The starting design is a nanobody that uses all three CDR loops to lie across strands and neighbouring loops of its target, a B3 domain-containing protein-like protein from Salvia.

Target sequence: MASDDGALTYHRLPSFVKVFSAVRNMDELRLPPEWVALHGGDLPFQCKLVMSNGTRWTVRNLRIASGCHFHVGWPEFRRDIELEHGDKLTFTLVDVGTFHVKRYKTGPAGHEGVISNIG

Starting nanobody, numbered sequentially rather than by an antibody scheme: QVQLQESGGGLVQAGGSLRLSCAASGTDFIVLYMGWYRQAPGKERELVASIFLGIRTNYADSVKGRFTISRDNAKNTVYLQMNSLKPEDTAVYYCAVAVYSLSGGEGPKIYWGQGTQVTVSS

Here is the predicted structure of the unmutated complex.
């Protein structure tokens, strides 16, 4: 029976990483299929993307044969935060249908410790 | 900073009802988890009910069907409706809230209420 401090042992939130492509991602962004399989069952039709300054965008969760995609609303988000090819985005599920998005611009510096994750 | 305001405890006869509330206030956070724990004299603290990511609820077996947890997302307030109360529900009840900071780089922070006494007389 799960009647313990399970909430206090939830030490990581479902998250995933995407690299923005100006070729593929101008109009939509496909969510990673592995993440969707584990965490996507409860995603509502309308989701929210929230940036660290609290600004929120509504994006629609389109489910089709090729998978789950942020579609309607995505171009507005992309334009408003001025995404550039190669930018890395992390998406962290922080409430029902709500993702905290962090943007990391591509740089010349080599880095280790990139969070490889799977929601 | 997050501030918690608990209310709703007290003395009630067996079979009665109480509603506990816990409001989280502050800026620059999203509430990930809200829950209620209880501790009776001589016993370990135990989870009573919780709500995670706004929709994932969990209940102790001893309260299923009698207690209901709910969250008002607009007010960051959690409620515990306690019906059909029994003397064995007598305990200090603690609100626990885990928050996510949009501006911070640290993991979730946990806040605990001071506790409220619930006494169920037979």
């Amino acid at each position: 029976m799960a009647s313990d401090d399970g909430a206090l042992t939830y030490h990581r939130l479902p998250s995933f990483v995407k690299v923005f492509s100006a070729v593929r991602n101008m109009d939509e962004l496909r969510l990673p299929p592995e993440w969707v399989a584990l965490h996507g069952g409860d995603l509502p039709f309308q989701c929210k993307l929230v940036m660290s300054n609290g600004t929120r965008w509504t994006v629609r969760n389109l489910r089709i044969a090729s998978g789950c995609h942020f579609h309607v609303g995505w171009p507005e988000f992309r334009r408003d935060i001025e995404l550039e090819h190669g930018d890395k985005l992390t998406f962290t599920l922080v409430d029902v249908g709500t993702f905290h998005v962090k943007r990391y611009k591509t740089g010349p510096a080599g880095h280790e410790g990139v969070i490889s994750n799977i929601g | 900073q997050v501030q918690l305001q608990e209310s709703g405890g007290g003395l009630v006869q067996a079979g009665g009802s109480l509603r506990l509330s816990c409001a989280a206030s502050g800026t620059d956070f999203i509430v990930l988890y809200m829950g209620w724990y209880r501790q009776a004299p001589g016993k370990e603290r135990e989870l009573v009910a919780s709500i995670f990511l706004g929709i994932r609820t969990n209940y102790a077996d001893s309260v299923k069907g009698r207690f209901t947890i709910s969250r008002d997302n607009a007010k960051n307030t959690v409620y515990l409706q306690m019906n059909s109360l029994k003397p064995e529900d007598t305990a200090v009840y603690y609100c626990a809230v885990a928050v996510y900071s949009l501006s911070g780089g640290e993991g979730p922070k946990i806040y605990w209420g001071q506790g409220t006494q619930v006494t169920v007389s037979s």

The binder's I30, L32, L53 and Y100 gather around target V94, while its F52 meets target Y10 and L13. Binder L102 rests against target V50, S52 and H100, and framework R71 forms a salt bridge with target D95.

All structures here, and all verdicts on whether binding rises, falls or holds, come from computation rather than measurement. Each round makes swaps in the reference, the best design so far.

## Round 1: I55H and Y59S

If I55H and Y59S are introduced, binding is predicted to weaken greatly. Binder I55 lies against target D42 and V96, while Y59 has no steady contact. The variant cannot be placed reliably. Losing the aliphatic contact may matter, but neither swap is tested alone.

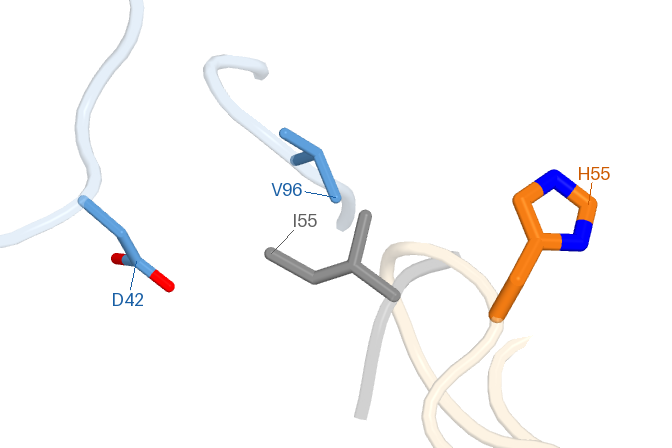
I55H beside target D42 and V96, with the old side chain gray, the new one orange and target residues blue. Dashes in these pictures mark polar contacts in a single prediction; the discussion ignores those that don't recur across predictions.

## Round 2: L102H

With L102H, binding is expected to fall far below the reference. The leucine fits against target V50, S52 and H100, and its backbone hydrogen-bonds to S52. Histidine yields no dependable pose, perhaps because a flat, polar ring suits this niche poorly.

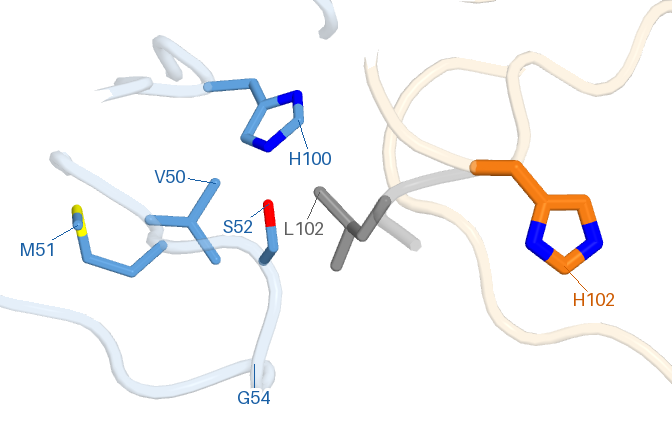
L102H laid onto the earlier pose, near target V50, S52 and H100.

## Round 3: Y33W

Y33W likely makes a much poorer binder. The tyrosine rests on target A7, whereas the tryptophan variant finds no convincing placement. The larger ring may be hard to accommodate beside the target's N-terminal segment.

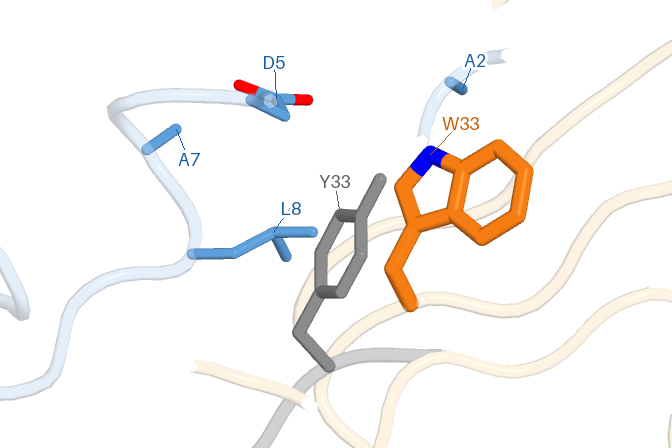
Y33W near target D5, A7 and L8.

## Round 4: Y100G and L102S

After Y100G and L102S, modelled binding deteriorates sharply. Binder Y100 covers target L13, V94 and H100 and hydrogen-bonds to that histidine. Glycine removes this side chain while serine strips away the leucine's nonpolar bulk. The pose becomes uncertain, and either loss could be responsible.

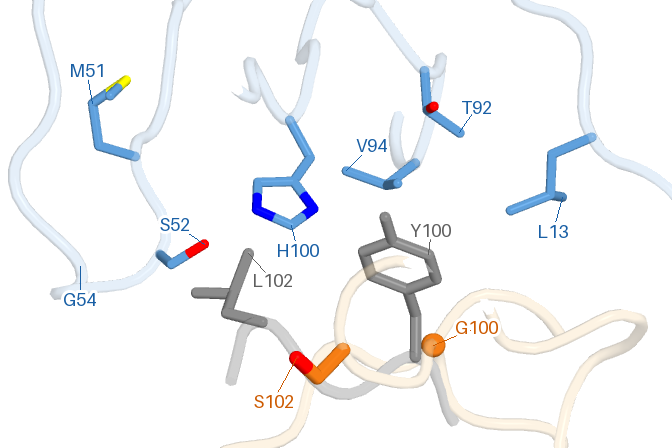
Y100G and L102S laid onto the earlier pose, near target L13, S52, V94 and H100.

## Round 5: F52Y and I110L

When F52Y and I110L are introduced, predicted binding is essentially unchanged. The pose shifts, and binder Y52 keeps target Y10 but loses L13. Binder L110 meets target L8 just as isoleucine does. These conservative swaps seem tolerated together, but the starting design remains the reference.

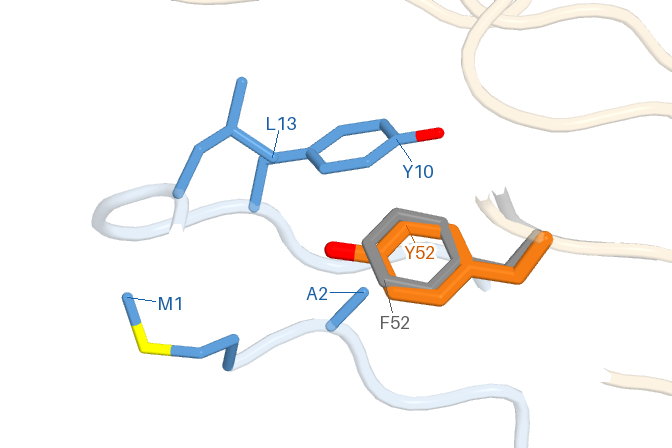
F52Y near target Y10 and L13.

## Round 6: L32V and L53I

With L32V and L53I in place, the target is predicted to be engaged better. The smaller valine retains target L13 and V94. Binder I53 keeps target L93 and picks up D95, but gives up V94 and a backbone hydrogen bond to V96.

The pose shifts, bringing binder Y100 against target T92 and binder P108 against target L13. This reseating may explain the gain, though the round cannot separate the swaps. Both are carried forward.

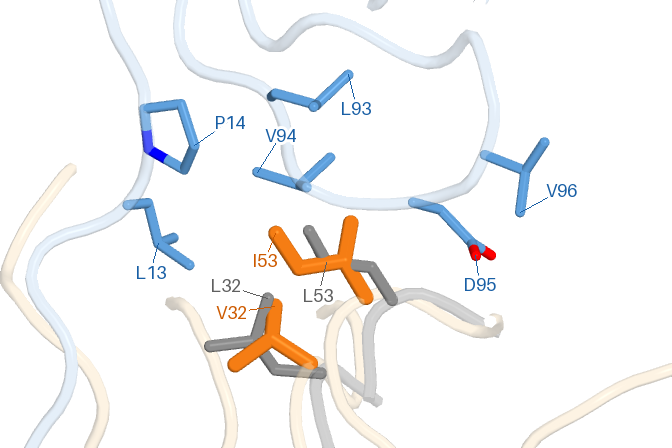
L32V and L53I among target L13, L93, V94, D95 and V96.

## Round 7: N58K and L102S

If N58K and L102S are added, binding is predicted to weaken severely. Binder N58 only grazes target D4 and G6, whereas L102 is well seated, with backbone hydrogen bonds to target S52 and now H100. No reliable pose emerges. The serine is the likelier cause, although the lysine may contribute.

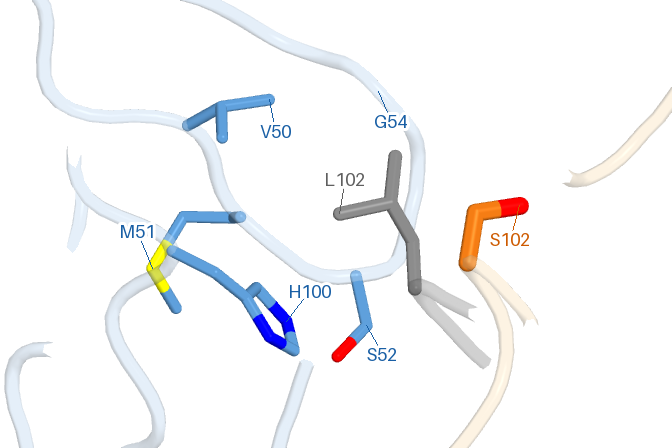
L102S laid onto the earlier pose, near target V50, S52 and H100.

## Round 8: Y33Q

With Y33Q, binding is expected to decrease. In the reference, the tyrosine hydrogen-bonds to the backbone of target A7. Glutamine instead bonds to the backbone of target T9 and touches L8. Elsewhere, binder R56 loses its salt bridge with target D42, and binder P108 leaves target L13. Those losses may outweigh the new local contacts.

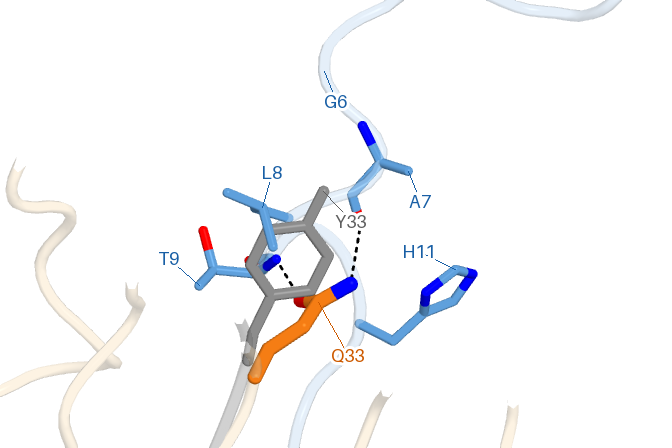
Y33Q near target A7, L8 and T9.

## Round 9: I53L

I53L likely makes a better binder than the reference. The restored leucine trades target D95 for P14 and V94, keeps L93, and recovers the backbone hydrogen bond to V96, although binder I55 loses target D42. Leucine branches farther from the backbone than isoleucine, which may let the two main chains pair. This becomes the reference, differing from the start only by L32V.

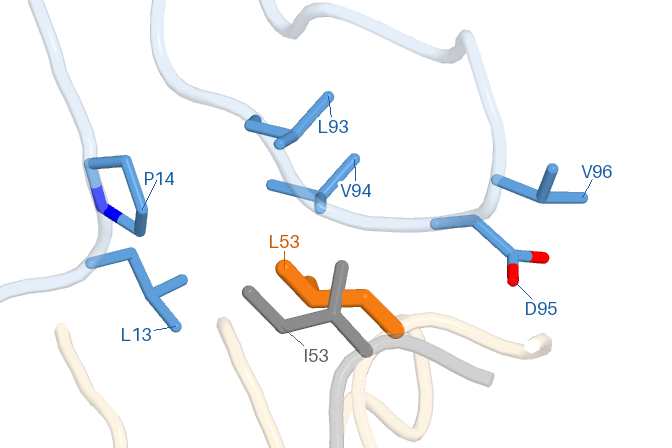
I53L among target P14, L93, V94, D95 and V96.

## Round 10: Y100Q

After Y100Q, computed binding deteriorates markedly. The tyrosine spans target L13, T92, V94 and H100, and the glutamine variant has no trustworthy pose. Glutamine can form hydrogen bonds, so the missing ingredient is probably a ring to cover this surface.

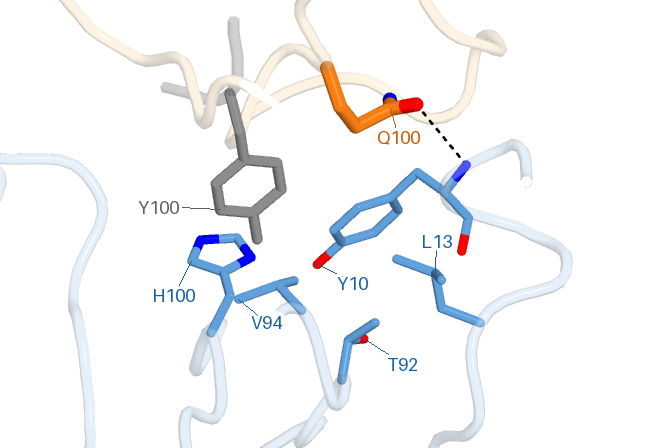
Y100Q near target L13, T92, V94 and H100.

## Round 11: L53F and L102I

When L53F and L102I are introduced, predicted binding is greatly weakened. Both leucines combine nonpolar contacts with backbone hydrogen bonds, and the variant cannot be docked with confidence. Since both replacements are hydrophobic, shape is the likely problem, at one site or both.

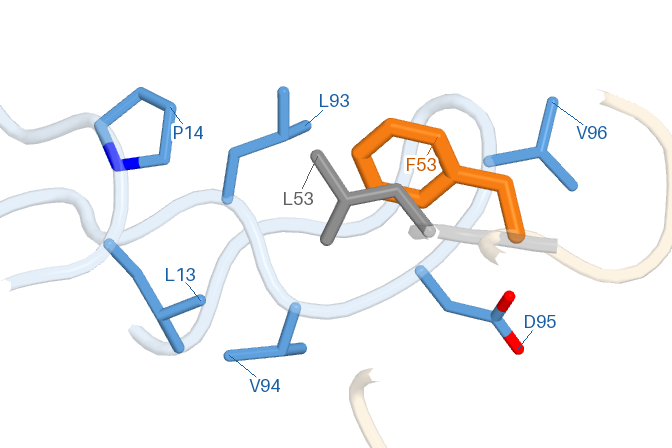
L53F laid onto the earlier pose, near target P14, L93, V94 and V96.

## Round 12: G54Y

With G54Y in place, the target is predicted to be engaged far worse. The glycine only brushes target D95. Tyrosine lies against D95 and V96, and binder I55 regains target D42. However, binder L53 loses its backbone hydrogen bond to target V96, and binder R56 its bond to the backbone of target H39. The added bulk seems to disturb the seating of CDR2.

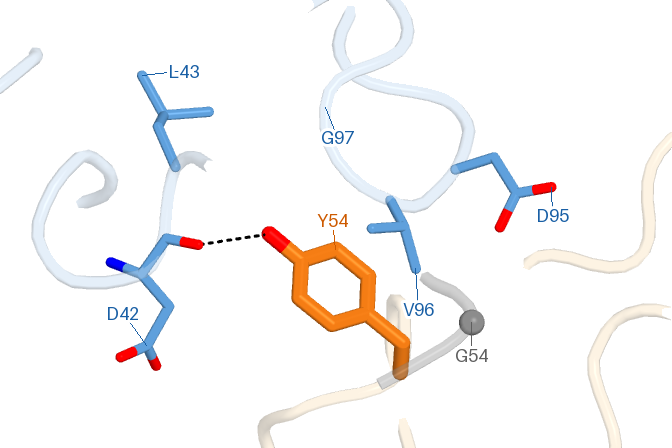
G54Y near target D42, D95 and V96.

## Round 13: Y33W and L102E

If Y33W and L102E are introduced, binding is predicted to drop steeply. Binder Y33 now only skims target G6, while L102 still occupies its niche. The variant's placement is unresolved. A charge beside target V50 is plausibly costly, but tryptophan was already unfavorable alone in the starting design.

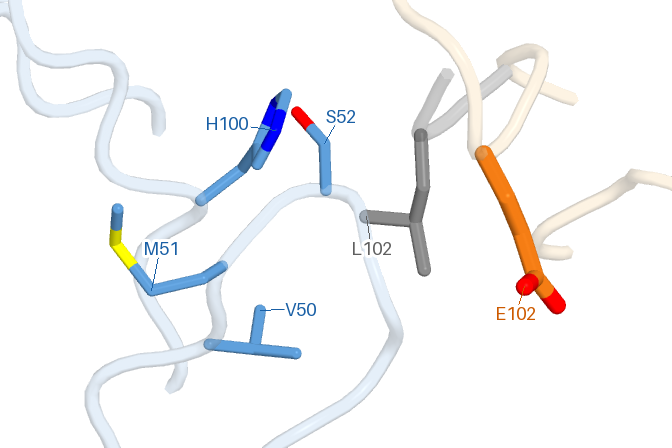
L102E laid onto the earlier pose, near target V50, S52 and H100.

## Round 14: G104V

With G104V, binding is expected to stay level with the reference. The glycine has only a glancing contact with target K102, and valine makes no steady one. Binder P108 loses target L13 at little apparent cost. Position 104 seems peripheral, and the swap is not kept.

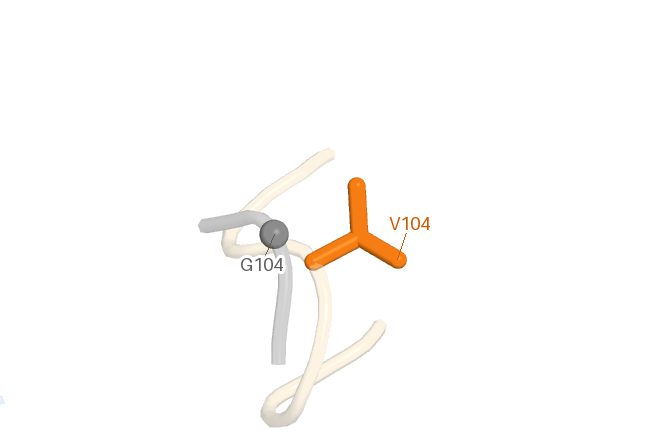
G104V, with no target residue close enough to draw.

## Round 15: G54W and Y100R

G54W with Y100R likely makes a far poorer binder. Tryptophan adds bulk beside target D95, while arginine puts a flexible, charged chain in place of the ring over target L13 and V94. No credible pose results, and the two effects cannot be separated.

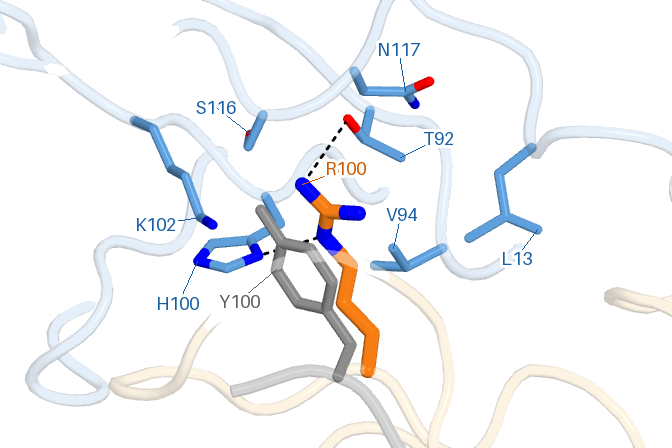
Y100R near target L13, T92, V94 and H100.

## Round 16: F52I and G104P

After F52I and G104P, modelled binding deteriorates greatly. Binder F52 touches target L13, but neither new residue holds a steady contact. The pose shifts, breaking the hydrogen bond from binder L53 to target V96 and both links from binder R56, to target H39 and D42. The lost ring, the proline's backbone constraint, or both could be responsible.

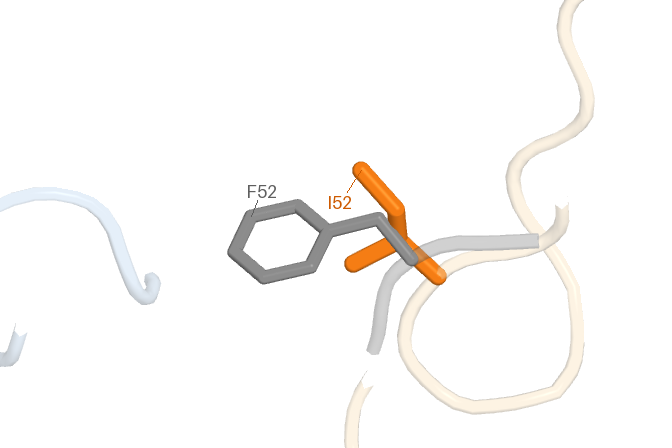
F52I with the old binder laid onto the new pose and no target residue close enough to draw.

## Round 17: Y100H

When Y100H is introduced, predicted binding is essentially unchanged. The binder's new histidine loses target T92 but still covers L13, V94 and the target's own H100, keeping the hydrogen bond to the latter. Set beside glutamine, this suggests that a ring able to hydrogen-bond is what counts. The reference keeps its tyrosine.

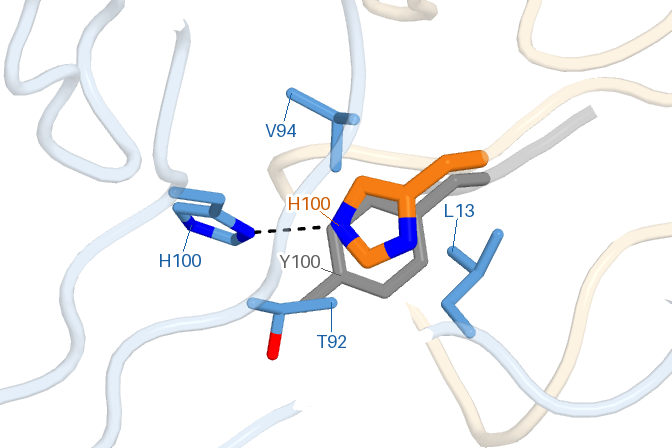
Y100H near target L13, T92, V94 and H100.

## The design and its target

The best design comes from round 9. Its one net swap, L32V, gives far better predicted binding than the start, with a moderately confident interface. Valine touches the same target residues as leucine, so those contacts alone do not explain the gain.

Final sequence: QVQLQESGGGLVQAGGSLRLSCAASGTDFIVVYMGWYRQAPGKERELVASIFLGIRTNYADSVKGRFTISRDNAKNTVYLQMNSLKPEDTAVYYCAVAVYSLSGGEGPKIYWGQGTQVTVSS

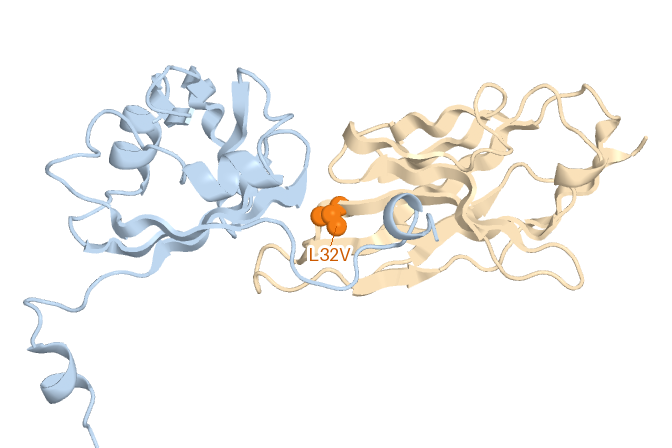
The final complex, with the target pale blue, the binder pale orange and the changed side chain as orange spheres.

The predictions favor covering target L13 and V94 with a compact valine at binder position 32 and a hydrogen-bonding ring, tyrosine or histidine, at 100. They favor leucine at 53, where the backbone pairs with target V96, and at 102, against target V50, S52 and H100. Every replacement at 102 fares badly, though only histidine is tested alone.

Around this core, the favored design keeps Y33, an aromatic ring at 52 and glycine at 54. Its R56 and R71 form salt bridges with target D42 and D95, though neither arginine is ever swapped. The predictions argue against bulk at 54, tryptophan or glutamine at 33, ringless residues at 100, and new side-chain contacts that cost the backbone hydrogen bonds of CDR2.